Changes to a nanobody against an RNA polymerase alpha C-terminal domain protein

Target, an RNA polymerase alpha subunit C-terminal domain-containing protein from Phocaeicola (possibly one domain of it): MGIVEKKLRTMAIRALCQGGFMKVNWCMRNEVKYTIESINVEVLIGTPDEDFKKYRGVGDKVLVEILKIRDKVKSLYNYD

Starting nanobody: EVQLVESGGGLVQAGGSLRLSCVASGIISERIVIAWYRQPPGNERDWVATIRRTRTSYADSVKGRFTVSRDNAKNTLYLQMNSLEPEDTATYYCWDSKRKIWGQGTLVTVSS

The two are predicted to dock like this:
């Protein structure tokens, strides 16, 4: 994963934390490395795509990263 | 093709109760996340409650007052709203997260 992709992923995680969708522990001061403590799975999956844009820093590119995370969560928790 | 229809809205005094229904025109798997949203007049749509199977989640502003449930035999979800406040005034929608479809909405007005 390239530097730009890592920054977009970090921005997506920050936005999801700000919106109450998850809690994370940042393992490094640069905030690129993190450990996920909890995910509000049903709320994350039940949020319409464009509603994520109301959170700070979420434009089209960050939204794509958020949706990738949601799809991974759907797979891990066996959601439709 | 699945459609969602909300009903049960109306005018109620503060402190009162209403039960909203969301009826699906086709079978909705209980593995699908269904949510209730509301849009107050002139404001953005807000999340209210979410259900998948028996797992439920609620917005802080409605916790303890609202209860979401489902009747699989009737393809219907319910939102029981108790201790209603004027701030609960909104059009209420149900949302199917897999099919990405909204119902038409049902208006709830809470007077003081």
């Amino acid at each position: 994963m390239g530097i730009v992709e890592k920054k977009l992923r970090t921005m997506a995680i920050r936005a999801l934390c700000q919106g109450g969708f998850m809690k994370v522990n940042w393992c490094m001061r640069n905030e690129v490395k993190y450990t996920i403590e909890s995910i509000n799975v049903e709320v994350l999956i039940g949020t319409p795509d464009e509603d994520f844009k109301k959170y700070r820093g979420v434009g089209d590119k960050v939204l794509v990263e958020i949706l990738k995370i949601r799809d991974k969560v759907k797979s891990l928790y066996n959601y439709d | 093709e699945v459609q969602l229809v909300e009903s049960g809205g109306g005018l109620v005094q503060a402190g009162g109760s209403l039960r909203l229904s969301c009826v699906a025109s086709g079978i909705i798997s209980e593995r699908i996340v269904i949510a209730w949203y509301r849009q107050p007049p002139g404001n953005e749509r807000d999340w209210v409650a979410t259900i998948r199977r028996t797992r439920t989640s609620y917005a802080d502003s409605v916790k303890g007052r609202f209860t979401v449930s489902r009747d699989n035999a009737k393809n219907t979800l319910y939102l029981q709203m108790n201790s209603l406040e004027p701030e609960d005034t909104a059009t209420y929608y149900c949302w199917d997260s897999k099919r990405k479809i909204w119902g038409q909405g049902t208006l709830v007005t809470v007077s003081s």

The site comprises target Asn40, Glu42, Val43, Ile45 to Asp49 and Asp51, together with Arg70, Lys74 and the chain's end, Tyr77 to Asp80. Both chains are numbered sequentially, without an antibody scheme, and residues belong to the nanobody unless marked as the target's. All structures and binding effects here come from computed models of the complex, not from measurement. Each mutant is made from and compared with the parent, the best design so far.

Mutant 1. Val33 in CDR1 rests against target Ile45, Gly46 and Tyr79, and Ser97 in CDR3 grazes target Ile45 and Gly46. What follows from changing valine 33 to threonine and serine 97 to alanine? Result: Predicted binding is weaker, and the nanobody cannot be placed reliably. Threonine may bring an unwelcome hydroxyl into a nonpolar contact, though either change could be responsible.

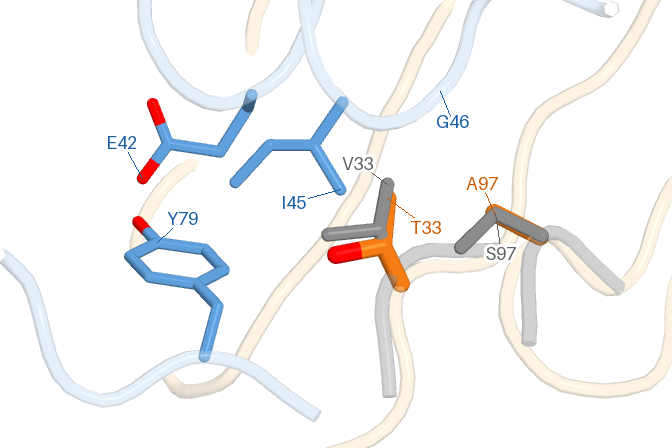
Valine 33 to threonine and serine 97 to alanine, overlaid on the parent's pose, with old side chains gray, new ones orange and target Glu42, Ile45, Gly46 and Tyr79 blue. Only one of the repeated predictions is pictured each time, with dashes for its possible hydrogen bonds; the description keeps to bonds found in a majority of the models.

Mutant 2. In CDR2, Arg52 hydrogen-bonds to the backbone of target Asn78 and lies against target Tyr79, while Ser57 just reaches target Val43. What happens on changing arginine 52 to methionine and serine 57 to histidine? Result: The modelled interface improves, and this mutant becomes the parent. Met52 keeps the tyrosine contact, while His57 hydrogen-bonds to target Asn40 and Glu42 and leans on target Glu42 and Val43. Ser29 gains a hydrogen bond to target Asp80, and Arg31 gains them to target Asn78 and Asp80. Histidine's longer reach probably helps, although its effect is not isolated.

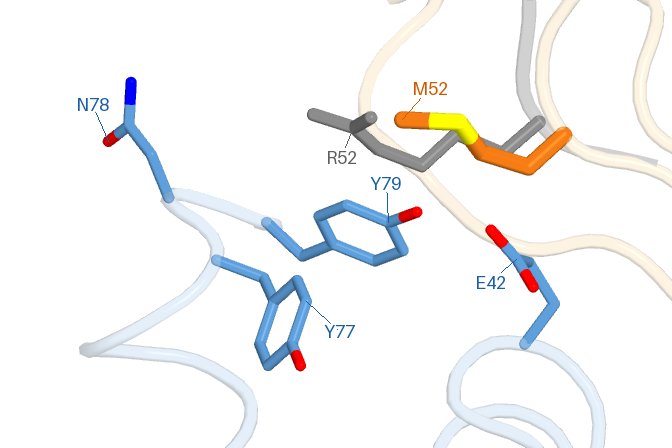
Arginine 52 to methionine, with target Glu42, Tyr77, Asn78 and Tyr79.

Mutant 3. Arg31 in CDR1 hydrogen-bonds to target Asn78 and holds target Asp80 through a salt bridge, packing and a backbone hydrogen bond. Ile32 touches the same aspartate. What comes of changing arginine 31 to tyrosine and isoleucine 32 to glutamine? Result: The modelled interface deteriorates. Gln32 retains its contact, but Tyr31 only brushes target Tyr79 and Asp80, and Val33 leaves target Gly46. Losing the arginine's polar network is the likely cost.

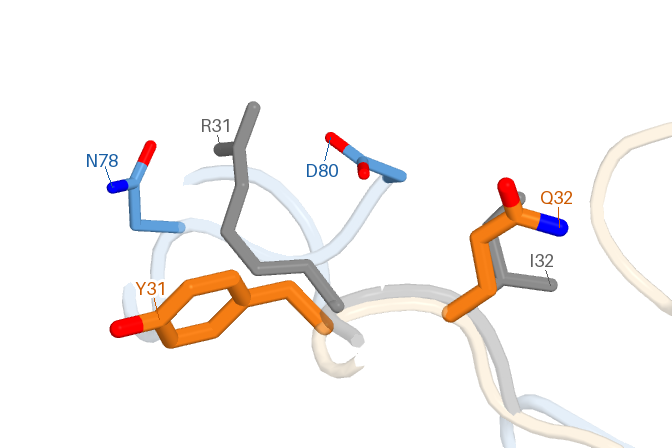
Arginine 31 to tyrosine and isoleucine 32 to glutamine, with target Asn78 and Asp80.

Mutant 4. In this parent, Ser97 sits against target Ile45. What does changing serine 97 to phenylalanine do? Result: Predicted binding is much weaker, with no dependable arrangement of the complex. The change stands alone, suggesting that there is too little room here for an aromatic ring.

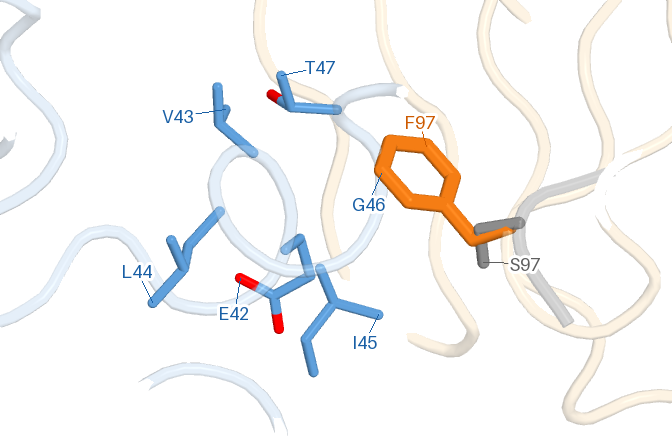
Serine 97 to phenylalanine, overlaid on the parent's pose, with target Glu42 to Thr47.

Mutant 5. Arg31 engages target Asn78 and Asp80, and His57 engages target Asn40, Glu42 and Val43. How does the design respond to changing arginine 31 to aspartate and histidine 57 to tyrosine? Result: The modelled interface deteriorates sharply, and the nanobody's position becomes uncertain. Asp31 may be repelled by target Asp80, and the tyrosine may add to the damage.

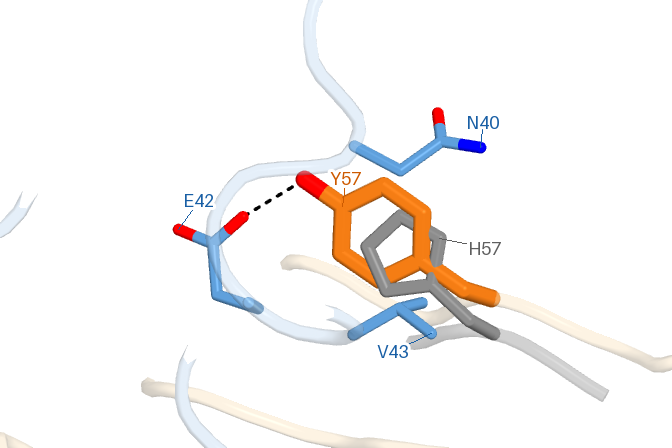
Histidine 57 to tyrosine, with target Asn40, Glu42 and Val43.

Mutant 6. Given Arg31's bonds to target Asn78 and Asp80, what is the effect of changing only arginine 31 to threonine? Result: Binding is predicted to be weaker. Thr31 manages a hydrogen bond to target Asp80, but the salt bridge and the bonds to target Asn78 disappear, as does Ser29's bond to the aspartate. A short, neutral side chain apparently cannot replace arginine's reach and charge.

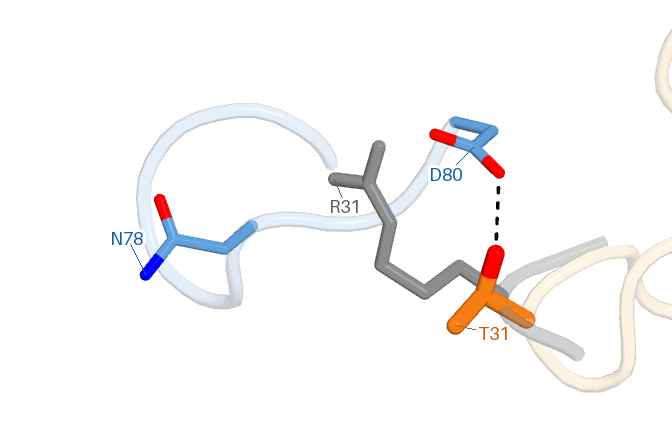
Arginine 31 to threonine, with target Asn78 and Asp80.

Mutant 7. Ser29 in CDR1 hydrogen-bonds to target Asp80. Lys100 in CDR3 forms a salt bridge with target Asp49 but lies near the positive target Arg70. What follows from changing serine 29 to aspartate and lysine 100 to threonine? Result: Predicted binding is far weaker, and no trustworthy complex emerges. Repulsion between Asp29 and target Asp80 is plausible, but the pair does not reveal how much the lysine matters.

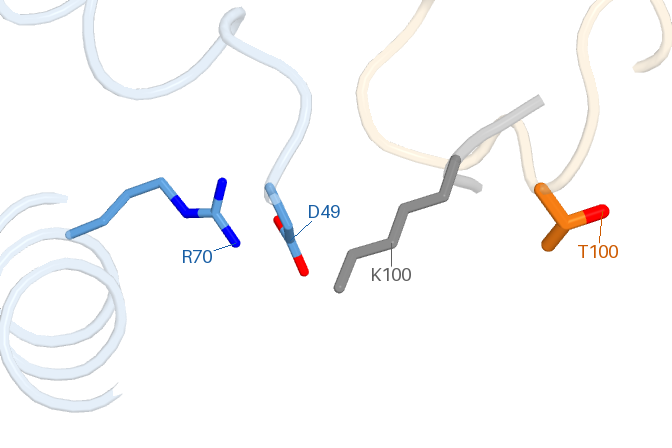
Lysine 100 to threonine, overlaid on the parent's pose, with target Asp49 and Arg70.

Mutant 8. His57 hydrogen-bonds to target Asn40 and Glu42 and covers target Val43. What does changing histidine 57 to tyrosine do by itself? Result: The modelled interface deteriorates. Tyr57 keeps the packing and the bond to target Glu42 but loses the one to target Asn40, and Arg55 no longer lies against the glutamate. The larger ring seems less able to satisfy both polar partners.

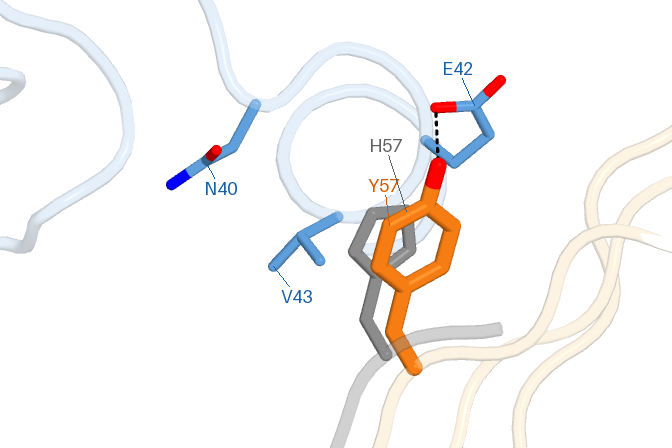
Histidine 57 to tyrosine, beside target Asn40, Glu42 and Val43.

Mutant 9. Ile32 in CDR1 rests on target Asp80. What happens on changing isoleucine 32 to valine? Result: Predicted binding is stronger, and the change is carried forward. Val32 only skims the aspartate, and Ser97 eases away from target Ile45. These contacts do not explain the gain.

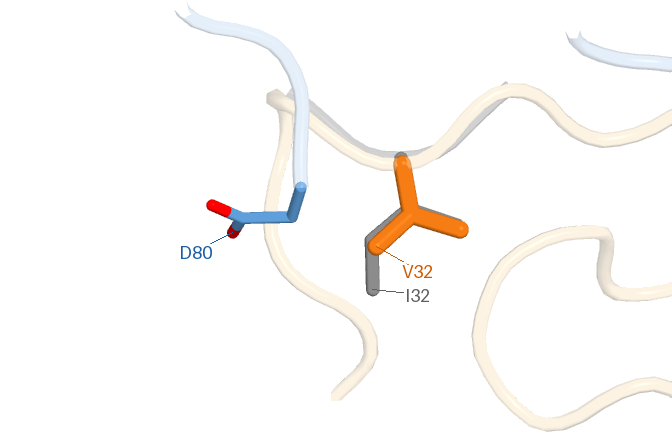
Isoleucine 32 to valine, with target Asp80.

Mutant 10. Met52 lies against target Tyr79, and Lys100 pairs with target Asp49 near target Arg70. What comes of changing methionine 52 to isoleucine and lysine 100 to methionine? Result: The modelled interface deteriorates greatly, leaving no reliable contacts to inspect. Branching at 52 may fit poorly, or a nonpolar residue at 100 may suit its charged neighbours badly.

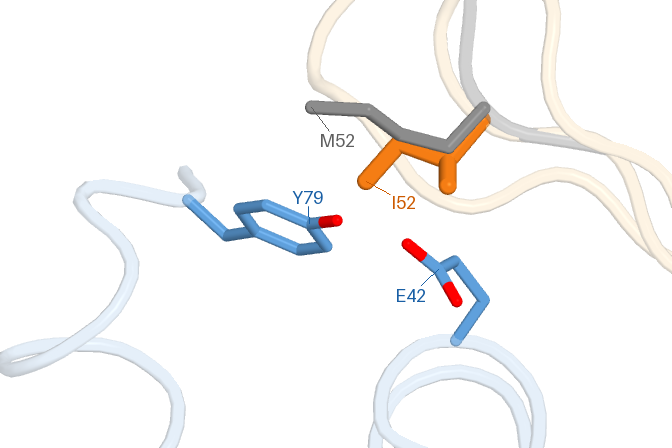
Methionine 52 to isoleucine, overlaid on the parent's pose, with target Glu42 and Tyr79.

Mutant 11. Ser29 bonds to target Asp80, and Thr50 in CDR2 presses on target Glu42. What is the effect of changing serine 29 to tryptophan and threonine 50 to serine? Result: Weaker binding is predicted. Trp29 finds no steady partner, and Ser50 only grazes target Glu42 and Val43. Met52 gains contact with target Glu42 and Lys98 a salt bridge to target Asp80, apparently too little to offset the lost hydrogen bond and packing.

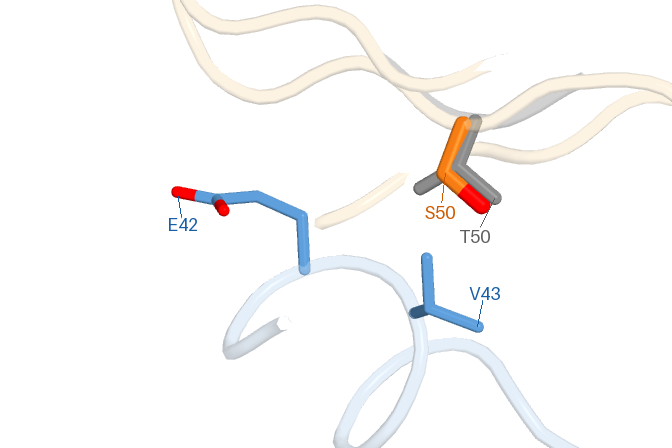
Threonine 50 to serine, with target Glu42 and Val43.

Mutant 12. In the current parent, Arg31 lies against target Tyr79 and Asp80, with a backbone hydrogen bond to the latter. Trp95 in CDR3 bonds to the backbone of target Gly46 and rests on target Pro48. What follows from changing arginine 31 to isoleucine and tryptophan 95 to tyrosine? Result: Predicted binding is much weaker, and the binding geometry is unresolved. Two separate anchors are probably disturbed, so neither change can take all the blame.

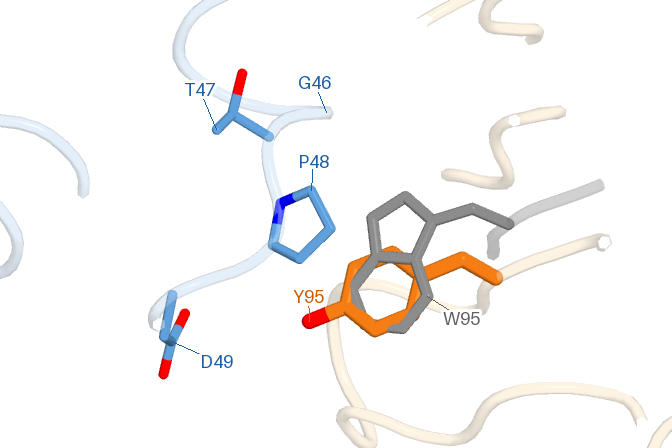
Tryptophan 95 to tyrosine, with target Gly46, Thr47, Pro48 and Asp49.

Mutant 13. Arg31 meets target Tyr79 and Asp80, while Ala35 in CDR1 lightly touches target Gly46. What happens on changing arginine 31 to isoleucine and alanine 35 to threonine? Result: The modelled interface deteriorates severely, and the nanobody has no clear placement. This fits the other losses on replacing Arg31, though Thr35 might also crowd the target's backbone.

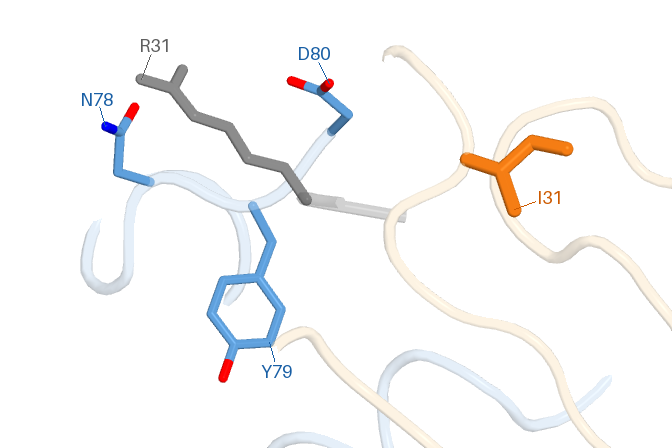
Arginine 31 to isoleucine, overlaid on the parent's pose, with target Asn78, Tyr79 and Asp80.

Mutant 14. Val32 skims target Asp80, and Lys100 pairs with target Asp49 close to target Arg70. How does the design respond to changing valine 32 to tyrosine and lysine 100 to histidine? Result: Far weaker binding is predicted, without a credible model of the contacts. A bulky ring at 32 could distort CDR1, but the histidine's share is unknown.

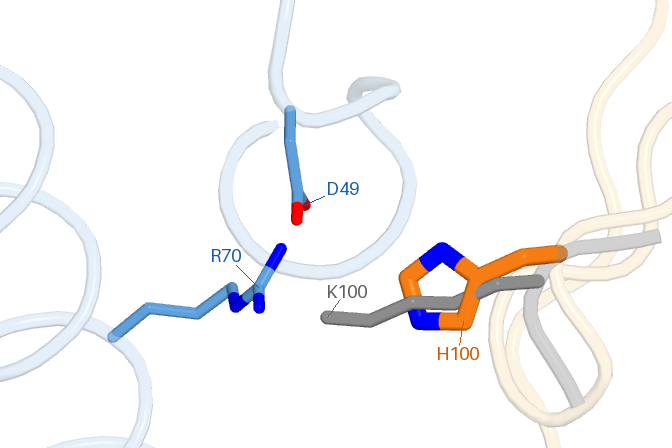
Lysine 100 to histidine, with target Asp49 and Arg70.

Mutant 15. Ser29 hydrogen-bonds to target Asp80, and Ser97 brushes target Ile45 and Gly46. What comes of changing serine 29 to glycine and serine 97 to glutamate? Result: The modelled interface deteriorates sharply, and how the chains meet is uncertain. Glycine removes a hydroxyl, while glutamate, like phenylalanine earlier, may be too large for position 97.

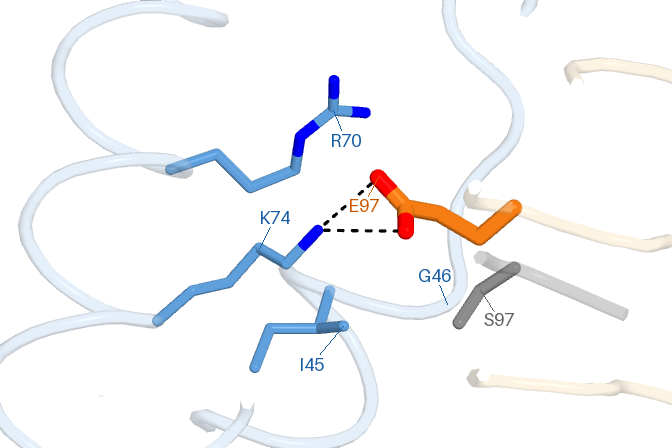
Serine 97 to glutamate, with target Ile45, Gly46, Arg70 and Lys74.

Mutant 16. Met52 rests on target Tyr79, and Lys100 makes its salt bridge to target Asp49 near target Arg70. What follows from changing methionine 52 to glycine and lysine 100 to glutamate? Result: Predicted binding is stronger, and both changes pass into the parent. Gly52 hardly contacts the target, but neighbouring Arg53 now hydrogen-bonds to the backbone of target Tyr77 and Asn78 and, through its own backbone, to target Tyr79. Ser29 loses its bond to target Asp80, and Val33 its contact with target Gly46. Glu100 gives up the salt bridge and trades a like charge near target Arg70 for one near target Asp49. Glycine may free Arg53 to settle onto the target, though neither change is tested alone.

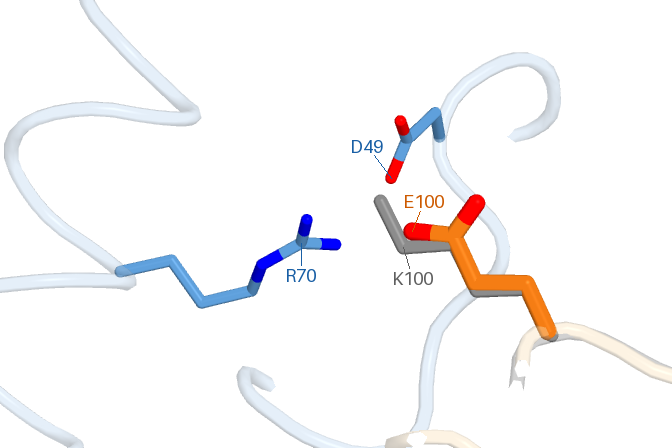
Lysine 100 to glutamate, with target Asp49 and Arg70.

Mutant 17. Glu30 in CDR1 just reaches target Tyr79, and His57 hydrogen-bonds to target Asn40 and Glu42. What is the effect of changing glutamate 30 to isoleucine and histidine 57 to phenylalanine? Result: The modelled interface deteriorates greatly. Ile30 remains marginal, Phe57 covers target Glu42 and Val43 without hydrogen bonds, and Lys98 loses its salt bridge to target Asp80. As with tyrosine, histidine's ring nitrogens are probably missed, although Ile30 may contribute.

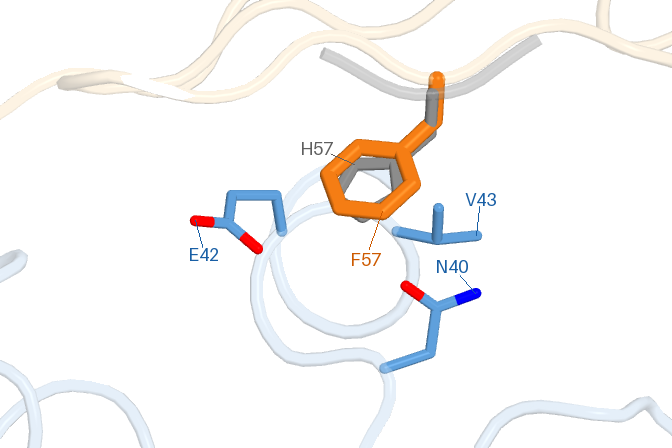
Histidine 57 to phenylalanine, with target Asn40, Glu42 and Val43.

Mutant 18. Val33 nestles among target Glu42, Ile45 and Tyr79, and Arg55 in CDR2 forms a salt bridge with that glutamate. What happens on changing valine 33 to arginine and arginine 55 to aspartate? Result: Predicted binding is much weaker, with no convincing orientation for the nanobody. Arg33 probably overfills a snug space, and Asp55 would face a like charge.

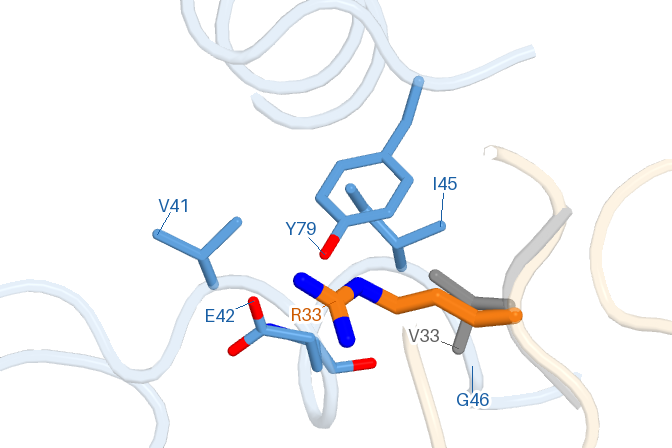
Valine 33 to arginine, overlaid on the parent's pose, with target Val41, Glu42, Ile45, Gly46 and Tyr79.

The best design overall is mutant 16: EVQLVESGGGLVQAGGSLRLSCVASGIISERVVIAWYRQPPGNERDWVATIGRTRTHYADSVKGRFTVSRDNAKNTLYLQMNSLEPEDTATYYCWDSKREIWGQGTLVTVSS

It differs from the start by isoleucine 32 to valine, arginine 52 to glycine, serine 57 to histidine and lysine 100 to glutamate. Its interface is modelled with confidence, and its predicted binding is far stronger than the starting nanobody's.

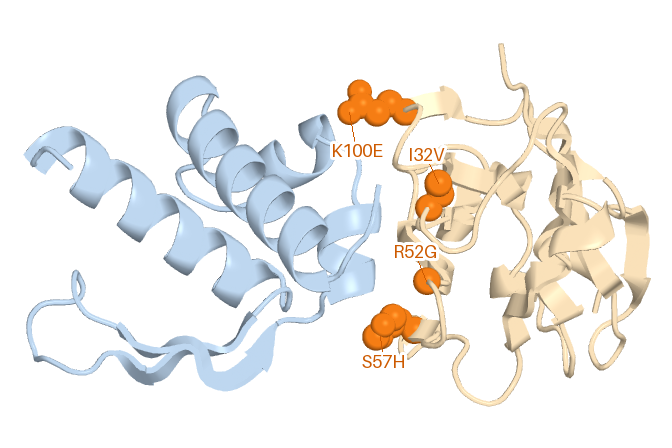
The whole final complex, with the target pale blue, the nanobody pale orange and side chains that differ from the start as orange spheres.

The predictions favor a binder that holds three parts of this target. At the target's Tyr77 to Asp80, they favor long, positive side chains: Arg31 and Lys98 pair with the aspartate, and Arg53, next to a glycine, bonds to the backbone. Around target Asn40, Glu42 and Val43, they favor a compact, hydrogen-bonding histidine at 57, supported by Arg55's charge and by packing from Thr50 and Trp47. Along target Ile45 to Pro48, the models keep a small nonpolar Val33 and the aromatic Tyr37, Trp95 and Trp102, with Arg45 pairing with target Asp51 nearby. Several of these residues are never varied, so their roles rest on modelled contacts alone.

The predictions also favor valine over isoleucine at 32, and they do not require a salt bridge from position 100. They argue against replacing Arg31, putting bulk at 97 or exchanging His57 for a larger ring. Less certainly, because the evidence comes from paired changes, they discourage polar or large residues at 33 and acidic ones facing target Glu42 or Asp80.